# Editing a minibinder against an asterid Agenet domain-containing protein

Target, an Agenet domain-containing protein from asterids: MASTGEDATIQYFEKGAAVEISSNDEGFRGSWFEGTVIRPPSETTTSISSRSKRNSVRNQYNKNKKNTLRVLVEYKNLMEDEAGTKRLREELDLVQLRPPPPGEKLQSFKFNEEVDAYYNEGWWEGVVTGVLGNGMYSVFFRGNREQIDFKASQLRLHREWVKGKWIPPLEDVPPLELEHDEVRRF

Starting minibinder: MERELEKKKEVAVIFYREFGVPAEKEDIKIEKDGNGLRYFFRNKELPKRVHAALRQYIKRELR

Predicted structure:
């Protein structure tokens, strides 16, 4: 196992890569919004180019800056303007990003299972509190204490992305770069 | 004009409450800025992502 996940995760965020963006903004905790990388991870730029004064500086300062690698993304479903003609772009810290979770073939969920529900242009963490039949489920959202019903197609298994690894692991799901729907073209 | 801003403020309160954030009208401020609006929640301007989501929510709720 690699000693750290930081260097290994940069490879997932090349220009054009699909990503999900997390938020710790008030009211948005537990959400993931879809987007695309416009500019890959880079160290914080300064008015000064890379070299000199900073080289004589404390390594501690440089190490702290590396924990804040920045990525320019474009959101899939959030717009820059009120008329909705231009997708929002935002420069974000690398830690706010993850690759999209693997496509799941799971179309059924169990009581008490943690899921993400697609709602209000994003994926929102919740818990299955009712298996209603006919591919319908009740999902409870702890933040607002609401219960809302969803079709299976609006749900996915909740996964965490931690140091370059999915939790729960991908044991029962094809590898991430995979075959999901890729060969079904015509 | 002022009525339209009050409606947007009311919808913004609902928006926050739907995400589990206690909110009242007093928490929301709206300032005109050229051709657009700037939203503040508890005296902090909304991050761009939150502003975009709120704008799209208001558009759906008021149209």
């Amino acid at each position: 196992m690699a000693s750290t996940g930081e260097d290994a995760t940069i490879q997932y965020f090349e220009k054009g890569a699909a990503v999900e963006i997390s938020s710790n903004d008030e009211g948005f905790r537990g959400s993931w919004f879809e987007g695309t990388v416009i500019r890959p991870p880079s160290e914080t730029t300064t008015s000064i180019s890379s070299r000199s004064k900073r080289n004589s500086v404390r390594n501690q300062y440089n190490k702290n800056k590396k924990n804040t690698l920045r990525v320019l993304v474009e959101y899939k479903n959030l717009m820059e303007d009120e008329a909705g003609t231009k997708r929002l772009r935002e420069e974000l810290d690398l830690v706010q990003l993850r690759p999209p979770p693997p496509g799941e073939k799971l179309q059924s969920f169990k009581f008490n299972e943690e899921v993400d529900a697609y709602y209000n242009e994003g994926w929102w963490e919740g818990v299955v509190t009712g298996v209603l039949g006919n591919g319908m489920y009740s999902v409870f959202f702890r933040g607002n204490r609401e219960q809302i019903d969803f079709k299976a197609s609006q749900l996915r298994l909740h996964r965490e992305w931690v140091k370059g690894k999915w939790i729960p692991p991908l044991e029962d799901v094809p590898p991430l770069e995979l075959e999901h729907d890729e060969v079904r073209r015509f | 004009m002022e009525r339209e801003l009050e409606k947007k403020k009311e919808v913004a309160v609902i928006f926050y409450r739907e995400f589990g954030v206690p909110a009242e009208k007093e928490d929301i401020k709206i300032e005109k800025d050229g051709n657009g609006l700037r939203y503040f929640f508890r005296n902090k301007e909304l991050p761009k992502r939150v502003h975009a989501a709120l704008r799209q929510y208001i558009k759906r709720e008021l149209r």

All structures and outcomes here were computed, and none was measured in an experiment.

## Arg55Glu

Incorporating Arg55Glu was predicted to reduce affinity. Arg55, on the binder's second helix, had hydrogen-bonded to the backbone of target Met79 and Glu80 and rested against Asp81 and Glu82. The candidate could not be placed reliably, but an acid would plausibly be repelled by this acidic loop.

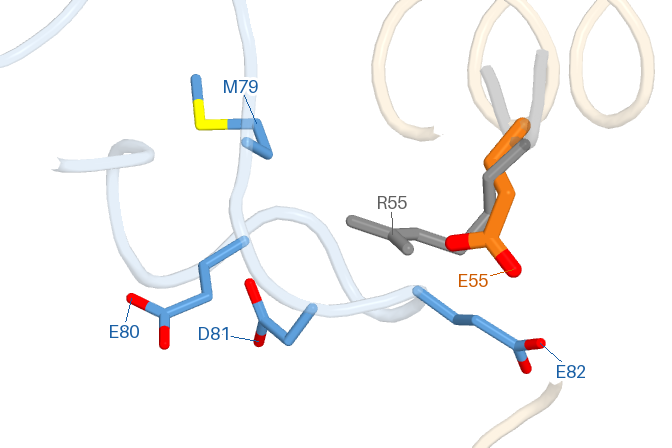
Arg55Glu, with the old side chain in gray, the new in orange, and target Met79, Glu80, Asp81 and Glu82 in blue. In every panel, a dashed line is a polar contact in that particular model; a bond that most other predictions lack is treated as absent in the text.

## Phe19Ser

Were the binder to take on Phe19Ser, the expected result would be little change in binding. On the first helix, Phe19 had touched target Gly27, Asn120 and Trp124. Serine kept only Trp124, while binder Tyr57 reached target Asn120, perhaps compensating. The starting design remained the incumbent.

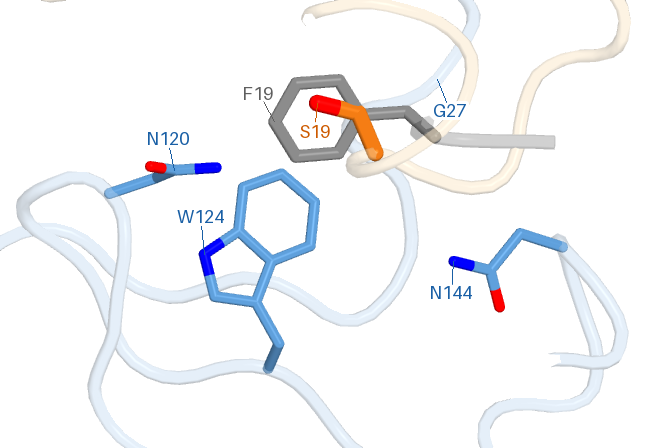
Phe19Ser beside target Gly27, Asn120, Trp124 and Asn144.

## Phe15Asp

On this prediction, Phe15Asp would make binding weaker. Phe15, on the first helix, had lain against target Phe28. No dependable arrangement emerged for the candidate, and a small, charged side chain was probably a poor partner for that aromatic ring.

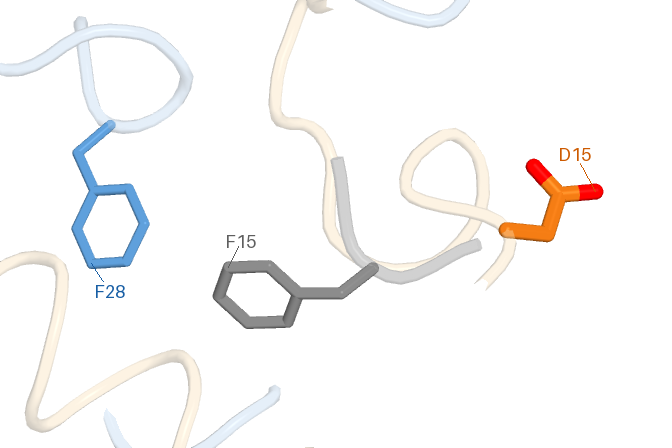
Phe15Asp beside target Phe28, with the candidate laid onto the incumbent's pose.

## Arg55Lys

Incorporating Arg55Lys was expected to lower affinity, although it preserved the charge. The candidate's position was uncertain, leaving the fate of the bonds to target Met79 and Glu80 unknown. Charge alone seemed insufficient: arginine's flat guanidinium group can bridge backbone carbonyls in ways that lysine's single amine may not.

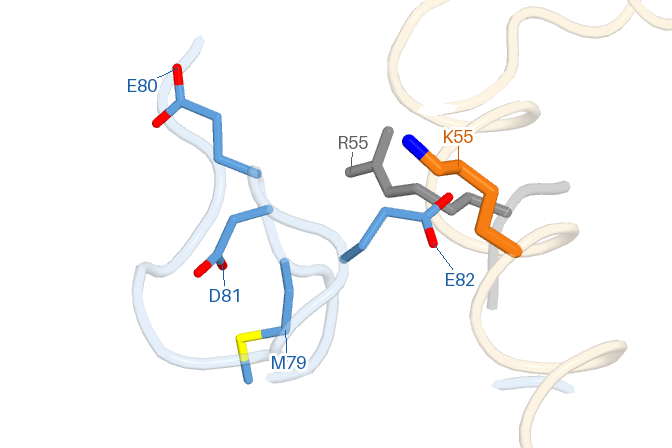
Arg55Lys beside target Met79, Glu80, Asp81 and Glu82.

## Arg60Gln

Were the binder to adopt Arg60Gln, the predicted result would be weaker binding. Arg60, late in the second helix, had formed a hydrogen bond to target Asn120 and a salt bridge with Glu121. The new complex was too uncertain to read, but neutral glutamine cannot form that bridge, a likely cost.

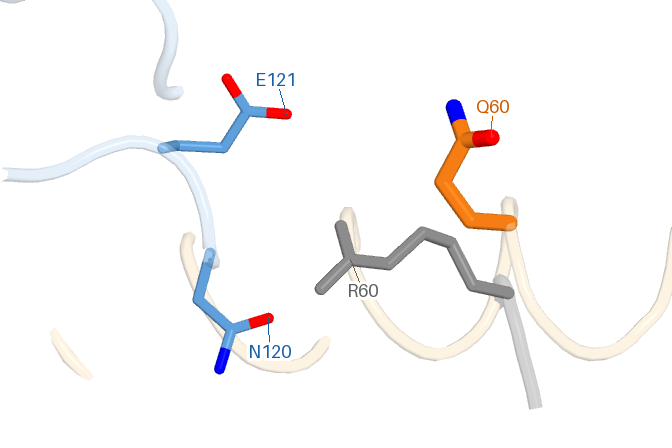
Arg60Gln beside target Asn120 and Glu121.

## Gln56Ser

As modelled, Gln56Ser would weaken binding. From the second helix, Gln56 had hydrogen-bonded to the backbone of target Asn77 and Met79 while lying against Leu78 and Met79. Serine was probably too short to do the same, though no trustworthy placement was available to show it.

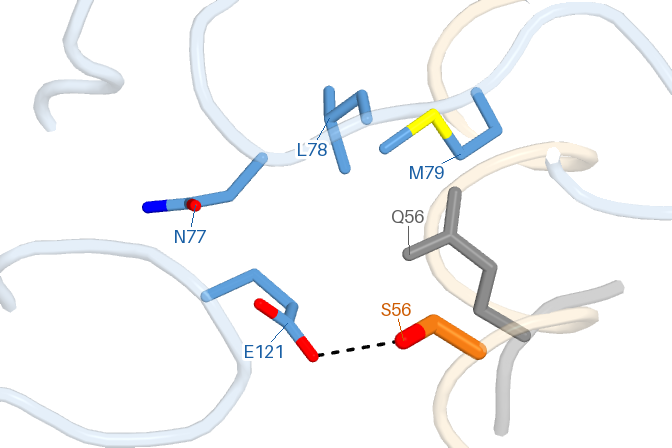
Gln56Ser beside target Asn77, Leu78, Met79 and Glu121.

## Leu37Ser

Incorporating Leu37Ser was predicted to boost affinity. Leu37, on the second strand, had made no lasting contact with the target. Ser37 formed a backbone hydrogen bond to target Glu82, and binder Tyr57 settled against target Asn120. The smaller residue may have let the strand approach the acidic loop. This candidate became the incumbent.

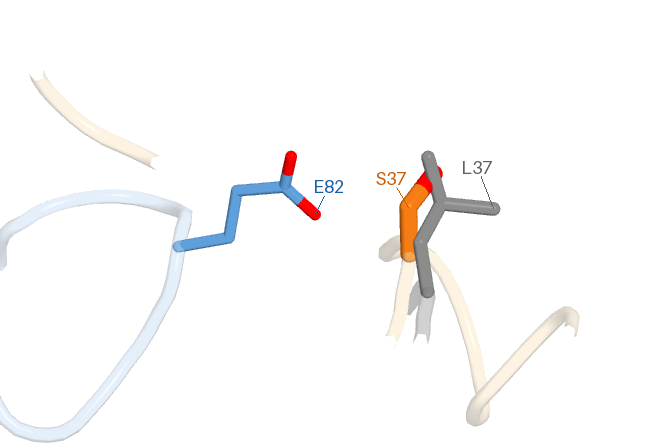
Leu37Ser beside target Glu82, with the old binder laid onto the new pose.

## Arg55Met

Were the incumbent to take on Arg55Met, the computed result would be a large loss of binding. Methionine still touched target Glu82 but gave up Asp81 and the hydrogen bond to Glu80's backbone. Binder Gln56 also lost its contact with target Leu78 and its bond to Met79, and binder Tyr57 left target Asn120. Like the glutamate and lysine candidates, this suggested that arginine specifically secured the helix to the loop.

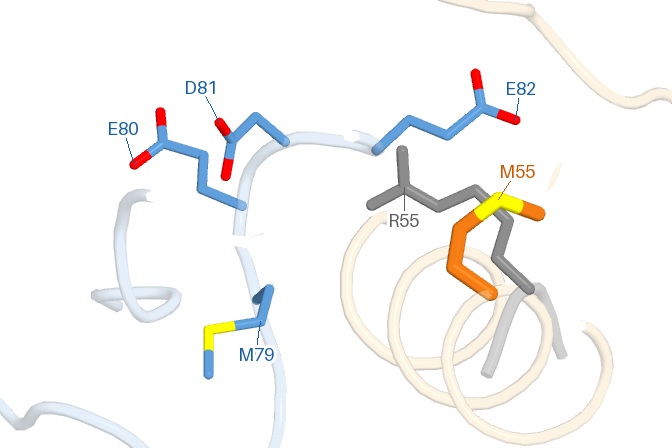
Arg55Met beside target Met79, Glu80, Asp81 and Glu82.

## Phe19Ile

On this prediction, Phe19Ile would make binding stronger. Isoleucine kept target Gly27 and Trp124, released Tyr119 and Asn120, and reached Phe28. A compact, branched hydrophobe apparently fitted here better than a ring, while offering more surface than serine. Although binder Ser37 and Lys59 lost their hydrogen bonds to target Glu82, the edit joined Leu37Ser in the incumbent.

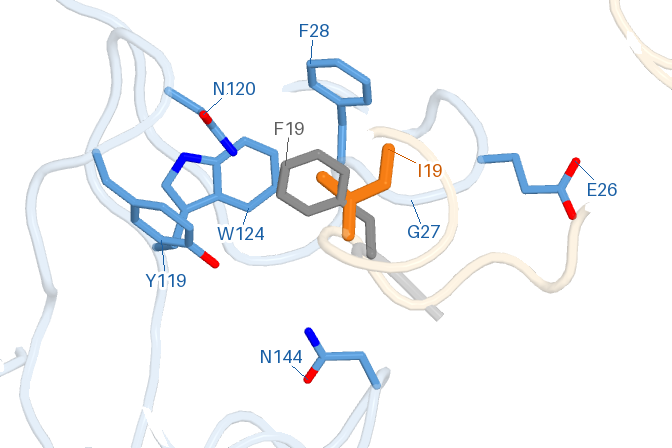
Phe19Ile among target Gly27, Phe28, Tyr119, Asn120 and Trp124.

## Glu18Leu

Incorporating Glu18Leu was expected to raise affinity. This first-helix position made a backbone hydrogen bond to target Asn144 both before and after, so its own contacts did not explain the gain. Elsewhere, binder Ser37 and Lys59 recovered their bonds to target Glu82, and binder Lys48 met target Glu90. Shedding a negative charge may have suited this acid-rich site. The edit was carried forward.

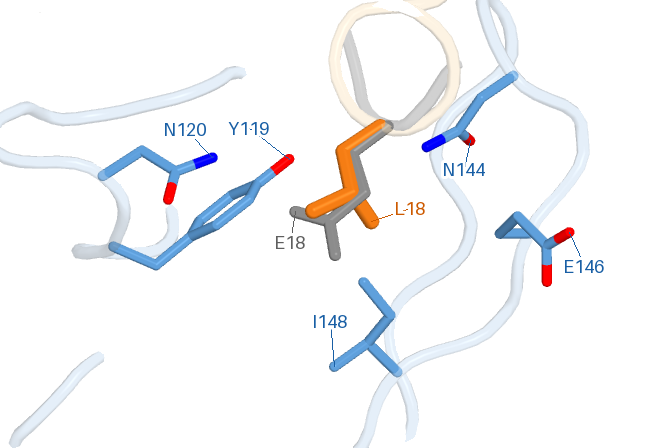
Glu18Leu beside target Tyr119, Asn120, Asn144, Glu146 and Ile148.

## Tyr16Phe

Were the incumbent to take on Tyr16Phe, predicted binding would decline. Tyr16, on the first helix, had no consistent target partner. Phe16 reached target Phe28, but binder Phe15 lost that ring and binder Ile19 lost target Gly27. The backbone bond to target Asn144 passed from binder Leu18 to Arg17. These changes suggested a shifted helix, which new contacts with target Tyr119 and Asn120 did not offset.

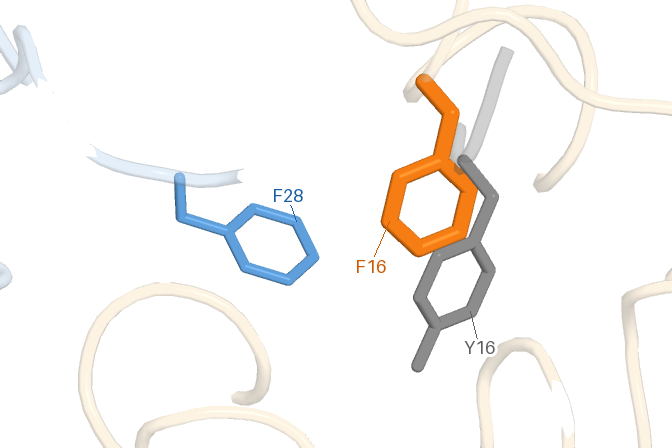
Tyr16Phe beside target Phe28.

## Arg49Leu

On this prediction, Arg49Leu would leave binding about the same. Arg49, early in the second helix, had hydrogen-bonded to target Ser23 and Tyr75 and formed salt bridges with Asp25 and Glu90. Leucine instead nestled against target Phe28, Phe33 and Tyr75, so hydrophobic contact seemed to make up for the polar network. The incumbent kept arginine.

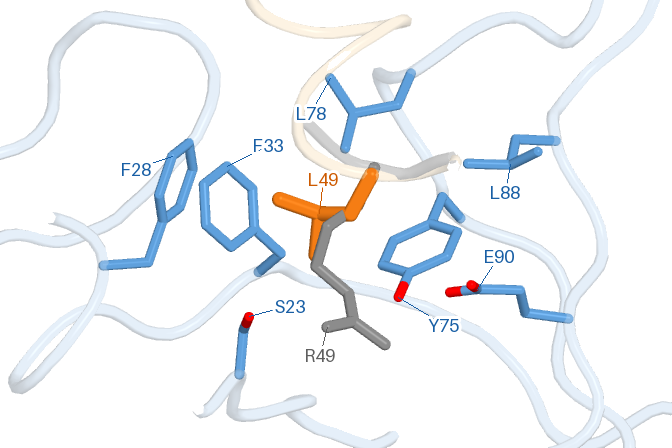
Arg49Leu among target Ser23, Phe28, Phe33, Tyr75 and Glu90.

## Gln56Lys

Incorporating Gln56Lys was predicted to reduce affinity sharply. Lysine kept the bond to target Asn77's backbone and gained a salt bridge with Glu121, but abandoned Leu78 and Met79. Binder Ser37 and Lys59 lost their bonds to target Glu82, and binder Lys48 left target Glu90. Together with the serine candidate, this implied that the loop favored glutamine's particular length and amide group.

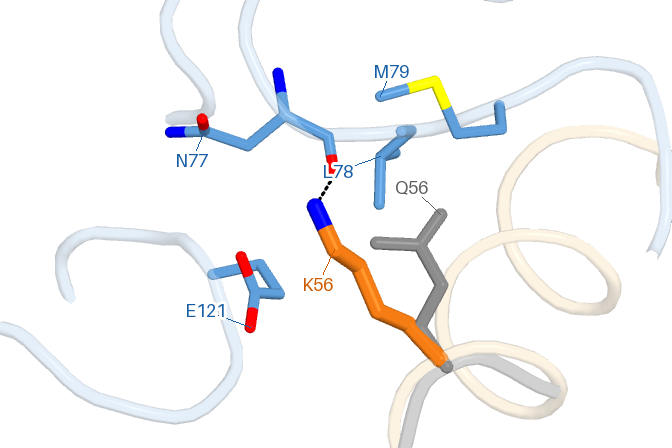
Gln56Lys beside target Asn77, Leu78, Met79 and Glu121.

## Gly36Ala

Were the binder to adopt Gly36Ala, the expected result would be weaker binding. Gly36, on the second strand, had only grazed target Glu82, and alanine found no stable contact. Binder Ser37 lost its bond to Glu82, and binder Lys48 and Arg49 lost, respectively, a contact with target Glu90 and a salt bridge with target Asp25. Added contacts with target Tyr75 and Tyr119 did not compensate. The strand may have needed glycine's smallness or backbone freedom.

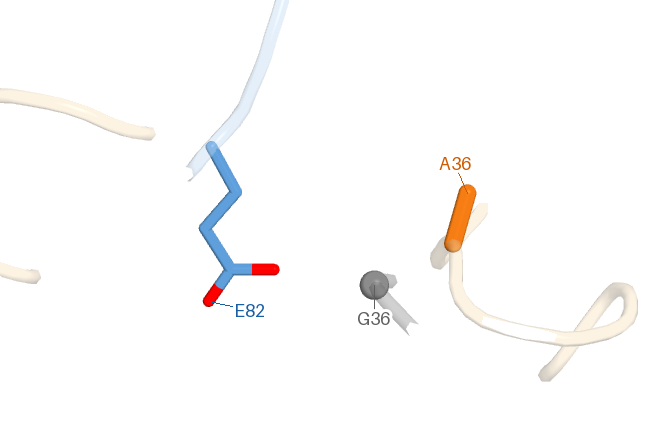
Gly36Ala beside target Glu82.

## Ile19Phe

As modelled, Ile19Phe would make binding much weaker. The restored phenylalanine touched only target Phe28, losing Gly27 and Trp124. Binder Phe15, Leu18 and Val50 parted from target Phe28, Asn144 and Asp25, respectively, although binder Asn35 engaged the acidic loop. The ring's contacts differed from those it had made earlier, suggesting that its fit depended on neighbors such as binder Leu18.

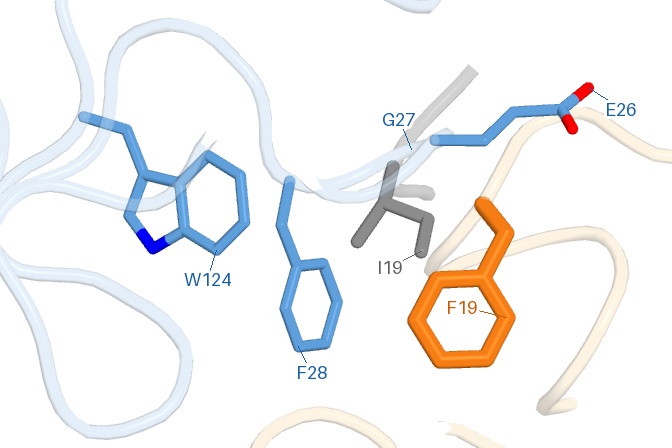
Ile19Phe beside target Glu26, Gly27, Phe28 and Trp124.

## Arg60His

Incorporating Arg60His was computed to reduce affinity. The salt bridge with target Glu121 disappeared, and histidine made no persistent contact in its place. Being shorter and mostly neutral, it probably shared glutamine's shortcomings here.

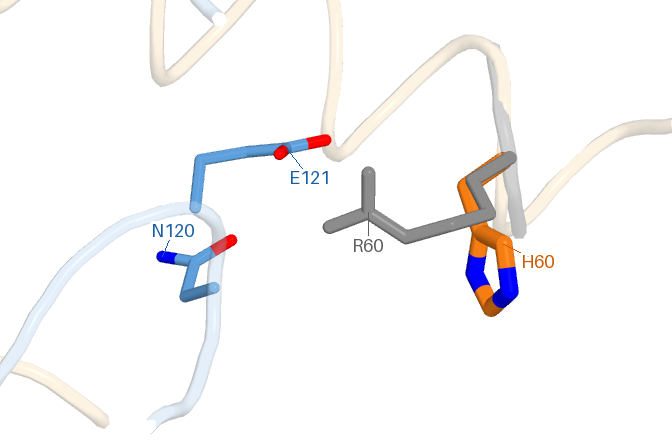
Arg60His beside target Asn120 and Glu121.

## Glu18Leu, Phe19Ile and Leu37Ser together

The best design carried these three edits and was predicted to bind far better than the start, with a confidently modelled interface.

Final minibinder: MERELEKKKEVAVIFYRLIGVPAEKEDIKIEKDGNGSRYFFRNKELPKRVHAALRQYIKRELR

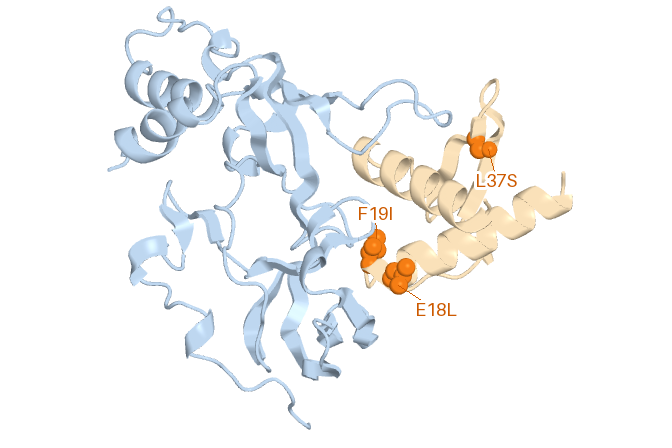
The final complex, with the target in pale blue, the binder in pale orange, and binder Leu18, Ile19 and Ser37 side chains as orange spheres.

The predictions favored a binder that gripped the target's Asn77 to Glu82 loop through backbone hydrogen bonds, supplied by binder Arg55, Gln56 and Lys59. Every replacement tried at 55 or 56 lowered predicted binding, even lysine for arginine. On the nearby binder strand, small Gly36 and Ser37 were preferred, and binder position 60 favored arginine, long and positive enough to pair with target Glu121.

Around target Phe28 and Trp124, the predictions favored well-fitted hydrophobic residues: binder Phe15 and a branched Ile19, with Val50 and Ala53 also covering Phe28. Leucine was preferred to glutamate at binder position 18, while position 49 accepted either arginine's polar network or leucine's packing.

The predictions argued against acids at binder positions 15 and 55, phenylalanine at 16 or 19, and even alanine's added bulk at 36. They also cautioned against gaining a salt bridge or aromatic contact at the expense of established contacts with the acidic loop and target Phe28.